Binding cell division protein ZapA with an antibody Fv: substitutions and their predicted effects

Target, cell division protein ZapA: MNQASEPVSVTILDRKYQFACTPEERKNLIEAARDLDERMKEIRESGHLMSLERIALQAALNLTDQVLKMQRRAADREERIDSRIRLLTEQLDNALKE
Starting antibody Fv, heavy chain (HC) and light chain (LC), each numbered sequentially from its first residue: VH: QVQLQESGPGLVKPSETLSLTCTVSGGSTDLNKYYLGWIRQPPGKGLEWIGSILFNGFTQYNPSLKSRVTISVDTSKNQFSLKMNSMTAADTAVYYCARLDLPNTKFVLLTHAVDFEYWGQGTLVTVSS VL: QSALTQPPSVSGAPGQRVAISCTGSSAIFGYDYDVHWYQQLPRTAPKLLIYGNNNRASGVPDRFSGSQSGTSASLVITGLQPEDEADYFCQSYDYDLSGQVFGTGTKVTVL

Both the structures and the binding effects described here are computed; none has been measured.

The first mutant carries HC L109S + L110Y, two neighboring substitutions in CDR-H3. It is a poorer predicted binder than the starting design, which stays the parent. In the parent, L109 packs against target Y17 and F19, while L110 covers target P7, Q18, F19 and A20 and pairs backbone to backbone with Q18. The model places neither new side chain with confidence. Serine is smaller and more polar than leucine, which probably suits this greasy surface less well, but the pair cannot be separated.

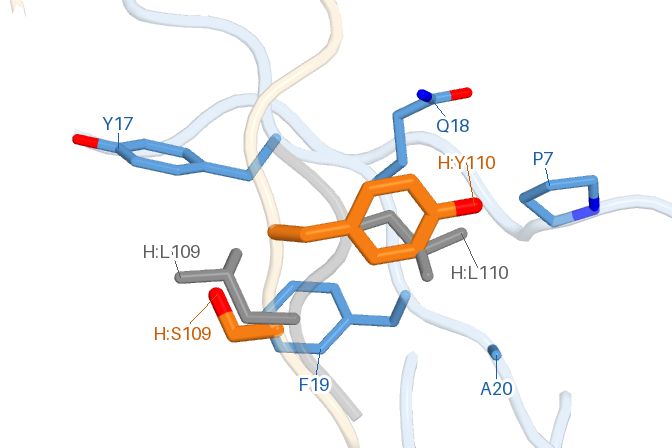
HC L109S + L110Y near target P7, Y17, Q18, F19 and A20, with the old side chains in gray, the new ones in orange and the target in blue. In every panel, a dashed line is a polar contact in that particular model; some don't hold up in repeat predictions, and the text doesn't count them.

Next comes HC L109F alone. This mutant, too, is a poorer predicted binder, and the parent is unchanged. Leucine at 109 rests on target Y17 and F19; the phenylalanine that replaces it has no reliable modelled position. Both residues are hydrophobic, so the likelier problem is the larger size of the aromatic ring.

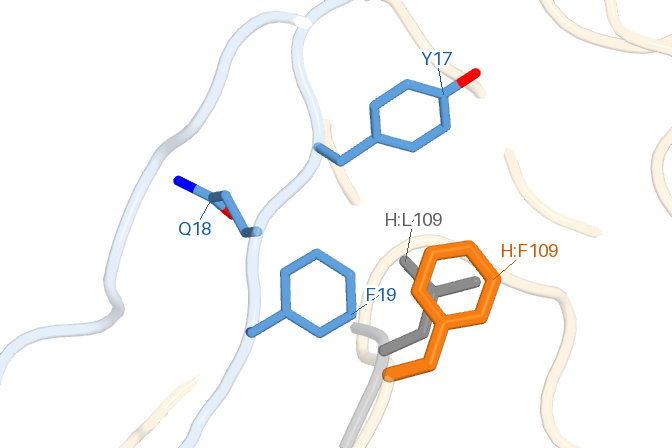
HC L109F beside target Y17, Q18 and F19.

HC G57N changes the CDR-H2 loop. The mutant is a better predicted binder and becomes the new parent. G57 makes a backbone hydrogen bond to target N2. N57 instead pairs backbone to backbone with target S5 and adds a further hydrogen bond to that serine. A plausible reason is that asparagine brings a polar side chain to a polar neighbor, where glycine has none to offer.

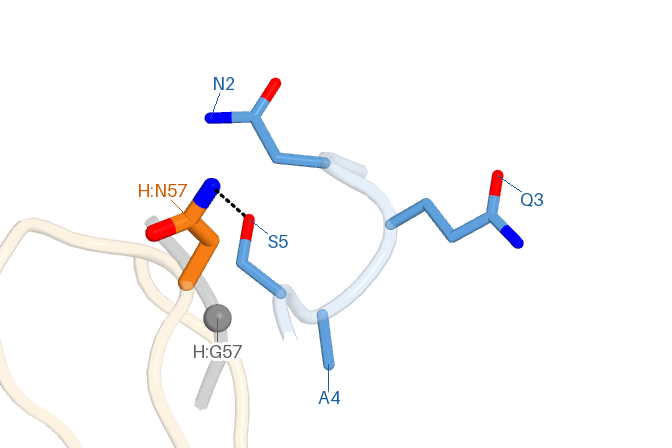
HC G57N near target N2, Q3, A4 and S5.

The following mutant combines HC F58Y, in CDR-H2, with LC Y33W, in CDR-L1. It is a poorer predicted binder, so the G57N design remains the parent. F58 packs against target S5, E6, P7 and A20, whereas LC Y33 has no lasting contact with the target. Neither replacement is placed with confidence. Tyrosine's extra hydroxyl may fit poorly where phenylalanine sat against P7 and A20, though the tryptophan could equally be at fault.

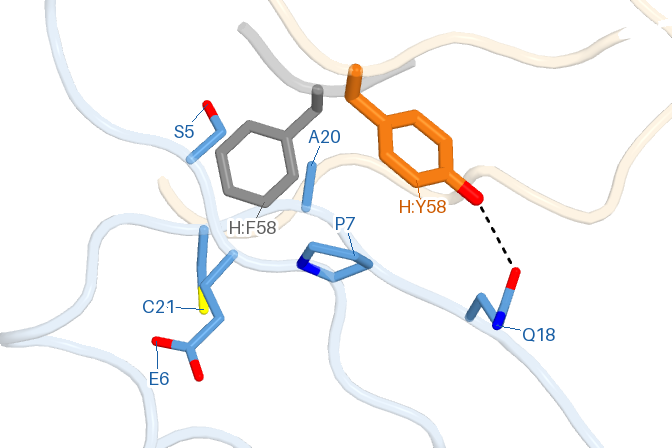
HC F58Y near target S5, E6, P7, Q18, A20 and C21.

HC T29I + LC Y95F pairs a CDR-H1 substitution with one in CDR-L3. The result is a better predicted binder, and both changes are carried forward. HC position 29 does not touch the target before or after. LC Y95 packs on target K16 and hydrogen-bonds to its backbone; F95 keeps the packing but gives up that bond. Elsewhere, HC F55 gains a backbone hydrogen bond to target S5 and LC D32 a salt bridge with target R15, while HC N57 loses its side-chain bond to S5 and LC Y31 its backbone bond to R15. The new pairing of opposite charges may help, but neither substitution can be credited on its own.

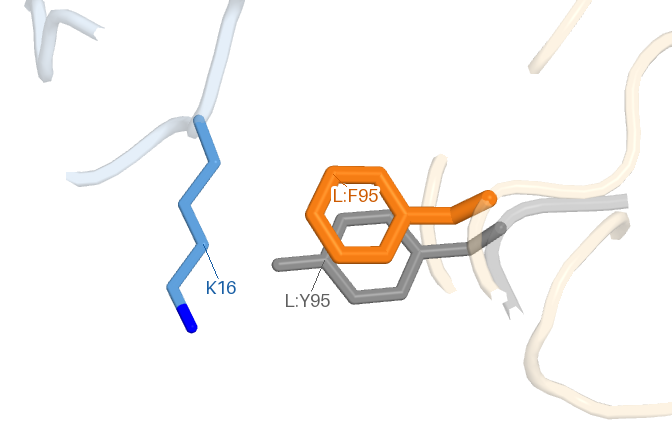
LC Y95F near target K16, with the old binder laid onto the new pose.

HC F107V + T111W alters two CDR-H3 positions. This is a far poorer predicted binder, and the parent stands. F107 packs against target F19 and L29. T111 lies on target Y17 and Q18, and its side chain hydrogen-bonds to the backbone of Q18. The model is unsure where either new side chain goes. Valine is smaller than phenylalanine and may fill less of the space beside L29, while tryptophan is much bulkier than threonine; which change costs more is unknown.

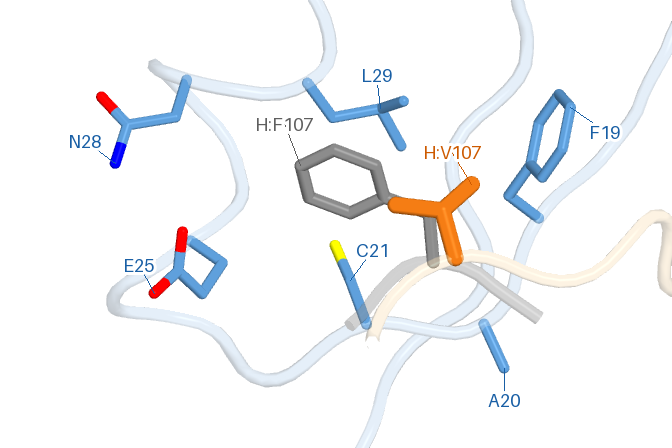
HC F107V laid onto the earlier design's pose, near target F19, A20, C21, E25, N28 and L29.

HC F107L + L110S also works within CDR-H3. Again the mutant is a far poorer predicted binder, and the parent does not change. F107 starts from its packing on target F19 and L29, and L110 from its broad contact with target P7, Q18, F19 and A20. Both replacements lack a dependable modelled position. Losing the aromatic ring at 107 and the hydrophobic side chain at 110 could each contribute, and this pair does not tell them apart.

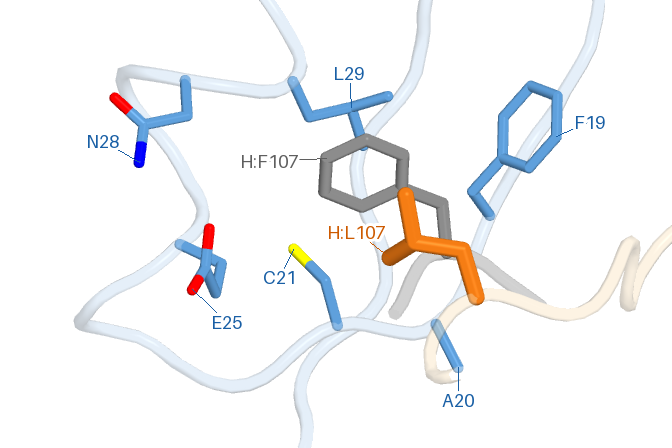
HC F107L laid onto the earlier design's pose, near target F19, A20, C21, E25, N28 and L29.

HC N57F revisits CDR-H2. The mutant is about an equal predicted binder, so N57 is kept. By this stage N57 only grazes target M1, having already lost its side-chain bond to S5, and F57 has no lasting contact at all. The salt bridge between LC D32 and target R15 also disappears. With so little contact to lose at 57, a neutral result is unsurprising.

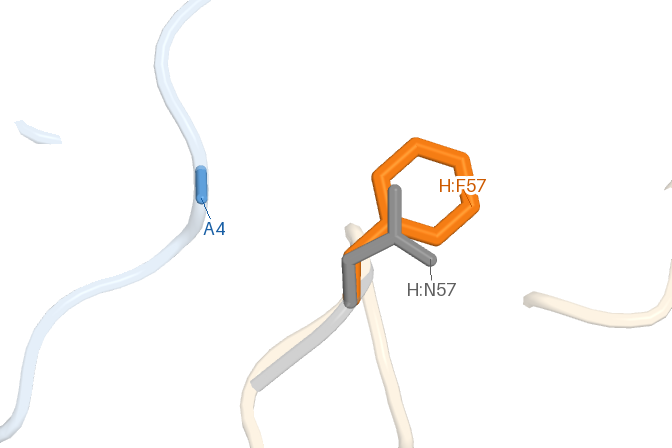
HC N57F near target A4.

HC L36W sits in CDR-H1, away from the target. It is a better predicted binder and becomes the parent. Neither leucine nor tryptophan at 36 touches ZapA. The changes appear at HC F55, which gains packing on target T22 and loses its backbone hydrogen bond to S5. Such a trade does not clearly explain the improvement; any benefit from tryptophan's greater size would have to be indirect.

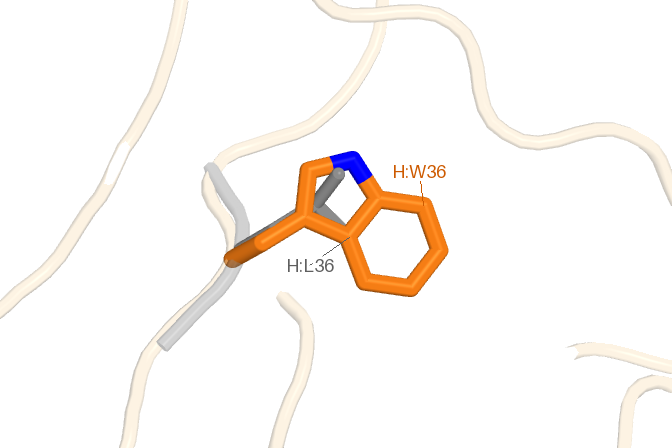
HC L36W, with no target residue close enough to be drawn.

LC A57P is a substitution in CDR-L2. The mutant matches the parent as a predicted binder, and A57 is retained. Alanine and proline alike stay clear of the target, and no other contact is seen to change, which fits the flat result.

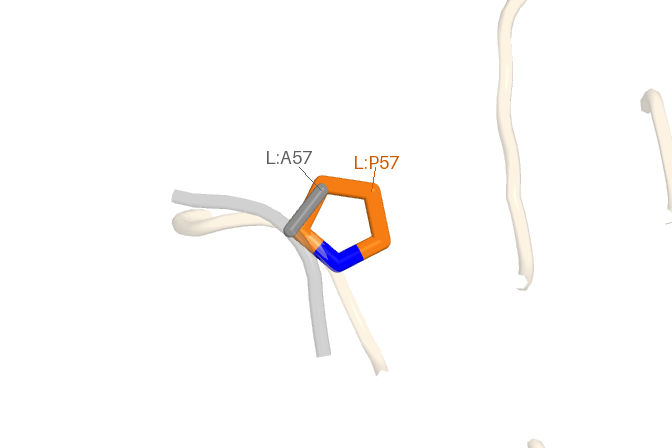
LC A57P, with no target residue close enough to be drawn.

HC F58Y + L110S joins a CDR-H2 substitution to one in CDR-H3. It is a far poorer predicted binder, so the parent holds. Y58 keeps the packing on target P7 and A20 but not on S5 and E6. S110 still pairs with the backbone of target Q18, and its side chain adds a hydrogen bond there, yet leucine's packing is gone. HC K106 also loses its packing and salt bridge with target E25. An added polar bond apparently does not make up for these losses, whose shares cannot be divided.

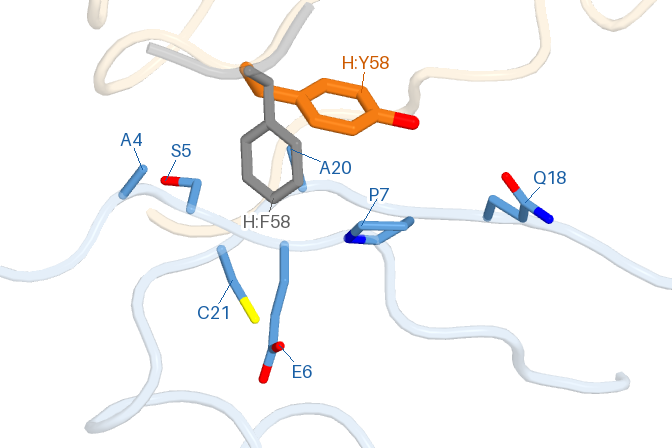
HC F58Y near target A4, S5, E6, P7, Q18, A20 and C21.

HC L110N tests position 110 alone. This mutant is a far poorer predicted binder, and L110 stays. Leucine's contacts with target P7, Q18, F19 and A20 give way to an asparagine with no settled modelled position. Here the loss belongs to one substitution, and the likely reason is that a polar amide is a poor match for a largely hydrophobic patch.

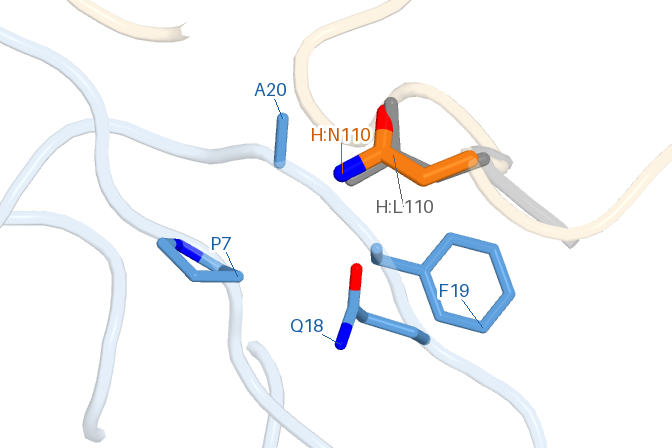
HC L110N near target P7, Q18, F19 and A20.

HC L110F keeps the same position hydrophobic. Even so, it is a far poorer predicted binder, and the parent is unchanged. F110 still packs on target P7, Q18 and F19 and still pairs with the Q18 backbone, but contact with A20 is lost, and HC F55 no longer packs on target C21 and T22. Since greasiness is preserved, the ring's larger size is the probable difficulty.

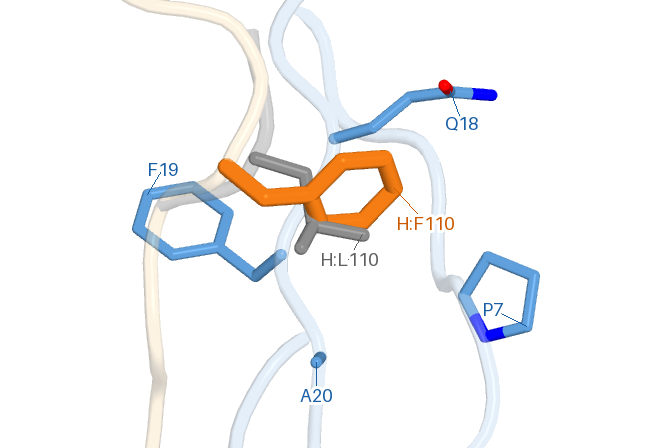
HC L110F near target P7, Q18, F19 and A20.

HC L109F returns, now on the improved parent. It is a far poorer predicted binder, and L109 remains. F109 keeps contact with both target Y17 and F19, while HC K106 loses its packing on target E25. The direct contacts alone therefore do not account for so large a drop; the bulk of the ring may disturb the loop around it.

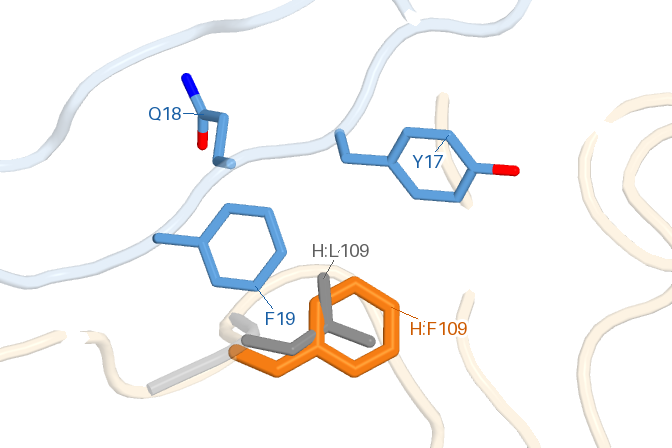
HC L109F near target Y17, Q18 and F19, in the improved parent.

HC F55S + L109F adds a CDR-H2 substitution to that change. The mutant is a far poorer predicted binder and is not carried forward. F55 packs on target A20, C21 and T22, and serine is too small and polar to replace that surface well. Neither new side chain is placed reliably. Because L109F alone is already far poorer, the cost of F55S stays uncertain.

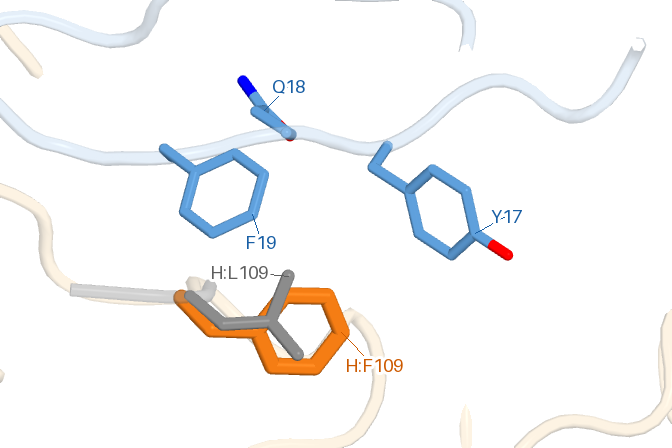
HC L109F, from the mutant that also carries F55S, near target Y17, Q18 and F19.

HC L110P + T111D changes two adjacent CDR-H3 residues. It is a far poorer predicted binder, leaving the parent in place. L110 contributes packing and a backbone pairing with target Q18; T111 packs on Y17 and Q18 and hydrogen-bonds to the Q18 backbone through its side chain. The model finds no trustworthy position for the proline or the aspartate. Proline is less able to hydrogen-bond through its backbone, which may matter here, but the two effects are not separated.

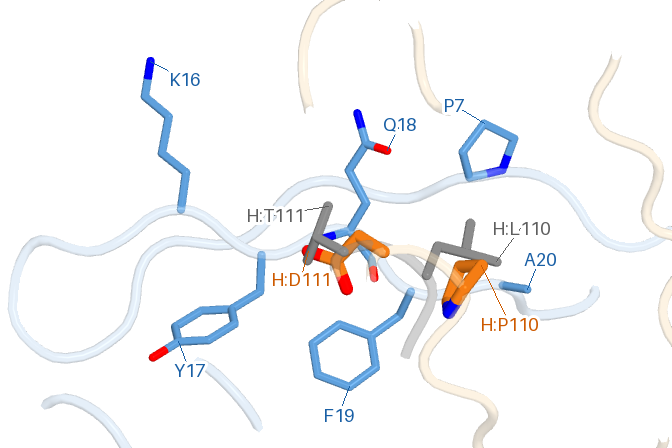
HC L110P + T111D near target P7, K16, Y17, Q18, F19 and A20.

HC N32R lies in CDR-H1. The mutant is a better predicted binder and becomes the parent. Position 32 has no lasting target contact as asparagine or as arginine, but the modelled pose shifts. HC L54 now packs on target A20, N57 makes a backbone hydrogen bond to S5, and the T59 side chain bonds to the backbone of Q3; T111 loses its bond to the Q18 backbone. These gains accompany the improvement, but how arginine brings them about is not clear from the contacts.

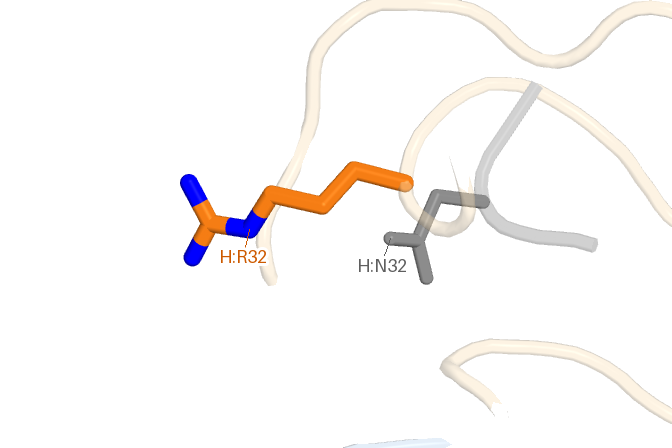
HC N32R, with no target residue close enough to be drawn.

This last mutant is the best design overall, and a far better predicted binder than the starting one. It carries HC T29I + N32R + L36W + G57N and LC Y95F, and its modelled interface is held with moderate confidence.

Final design, HC and LC: VH: QVQLQESGPGLVKPSETLSLTCTVSGGSIDLRKYYWGWIRQPPGKGLEWIGSILFNNFTQYNPSLKSRVTISVDTSKNQFSLKMNSMTAADTAVYYCARLDLPNTKFVLLTHAVDFEYWGQGTLVTVSS VL: QSALTQPPSVSGAPGQRVAISCTGSSAIFGYDYDVHWYQQLPRTAPKLLIYGNNNRASGVPDRFSGSQSGTSASLVITGLQPEDEADYFCQSYDFDLSGQVFGTGTKVTVL

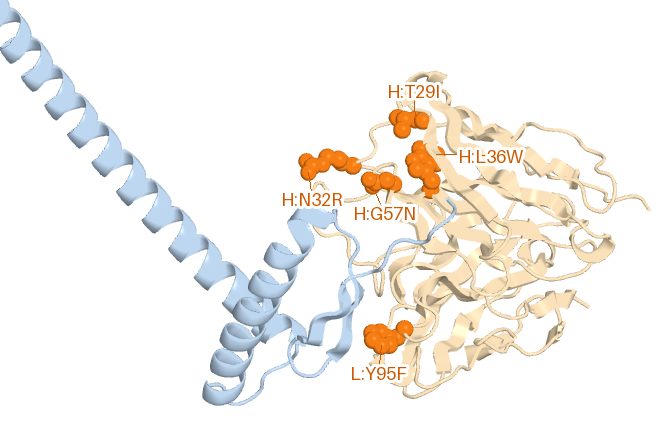
The whole final complex, with the target in pale blue, the binder in pale orange and the side chains that differ from the start as orange spheres.

For this face of ZapA, the predictions favor a CDR-H3 that lays hydrophobic side chains along target Y17 to A20. L110 is the most demanding position: asparagine and phenylalanine each fail alone, and serine, tyrosine and proline appear only in losing pairs. It seems to want leucine's size as well as its greasiness. L109 is similar, since phenylalanine is poorer in both backgrounds. Keeping F107 against target N28 and L29 looks prudent, as does keeping T111 on Y17 and Q18, though both were changed only in combinations. K106 is worth preserving for its salt bridge with target E25, although it was never substituted.

In CDR-H2, F55 and F58 supply aromatic packing around target P7, A20 and C21; the evidence against serine at 55 and tyrosine at 58 is confounded by their partners. Position 57 prefers asparagine to glycine in the starting design, but later tolerates phenylalanine. On the light chain, F95 packs on target S9, K16 and Q18, and D32 can pair with R15, yet the benefit of Y95F is not separated from that of T29I. Finally, substitutions away from the interface deserve attention: L36W and N32R each improve the prediction without touching the target. What to avoid, above all, is polarity or extra bulk at L110, and a larger ring at L109.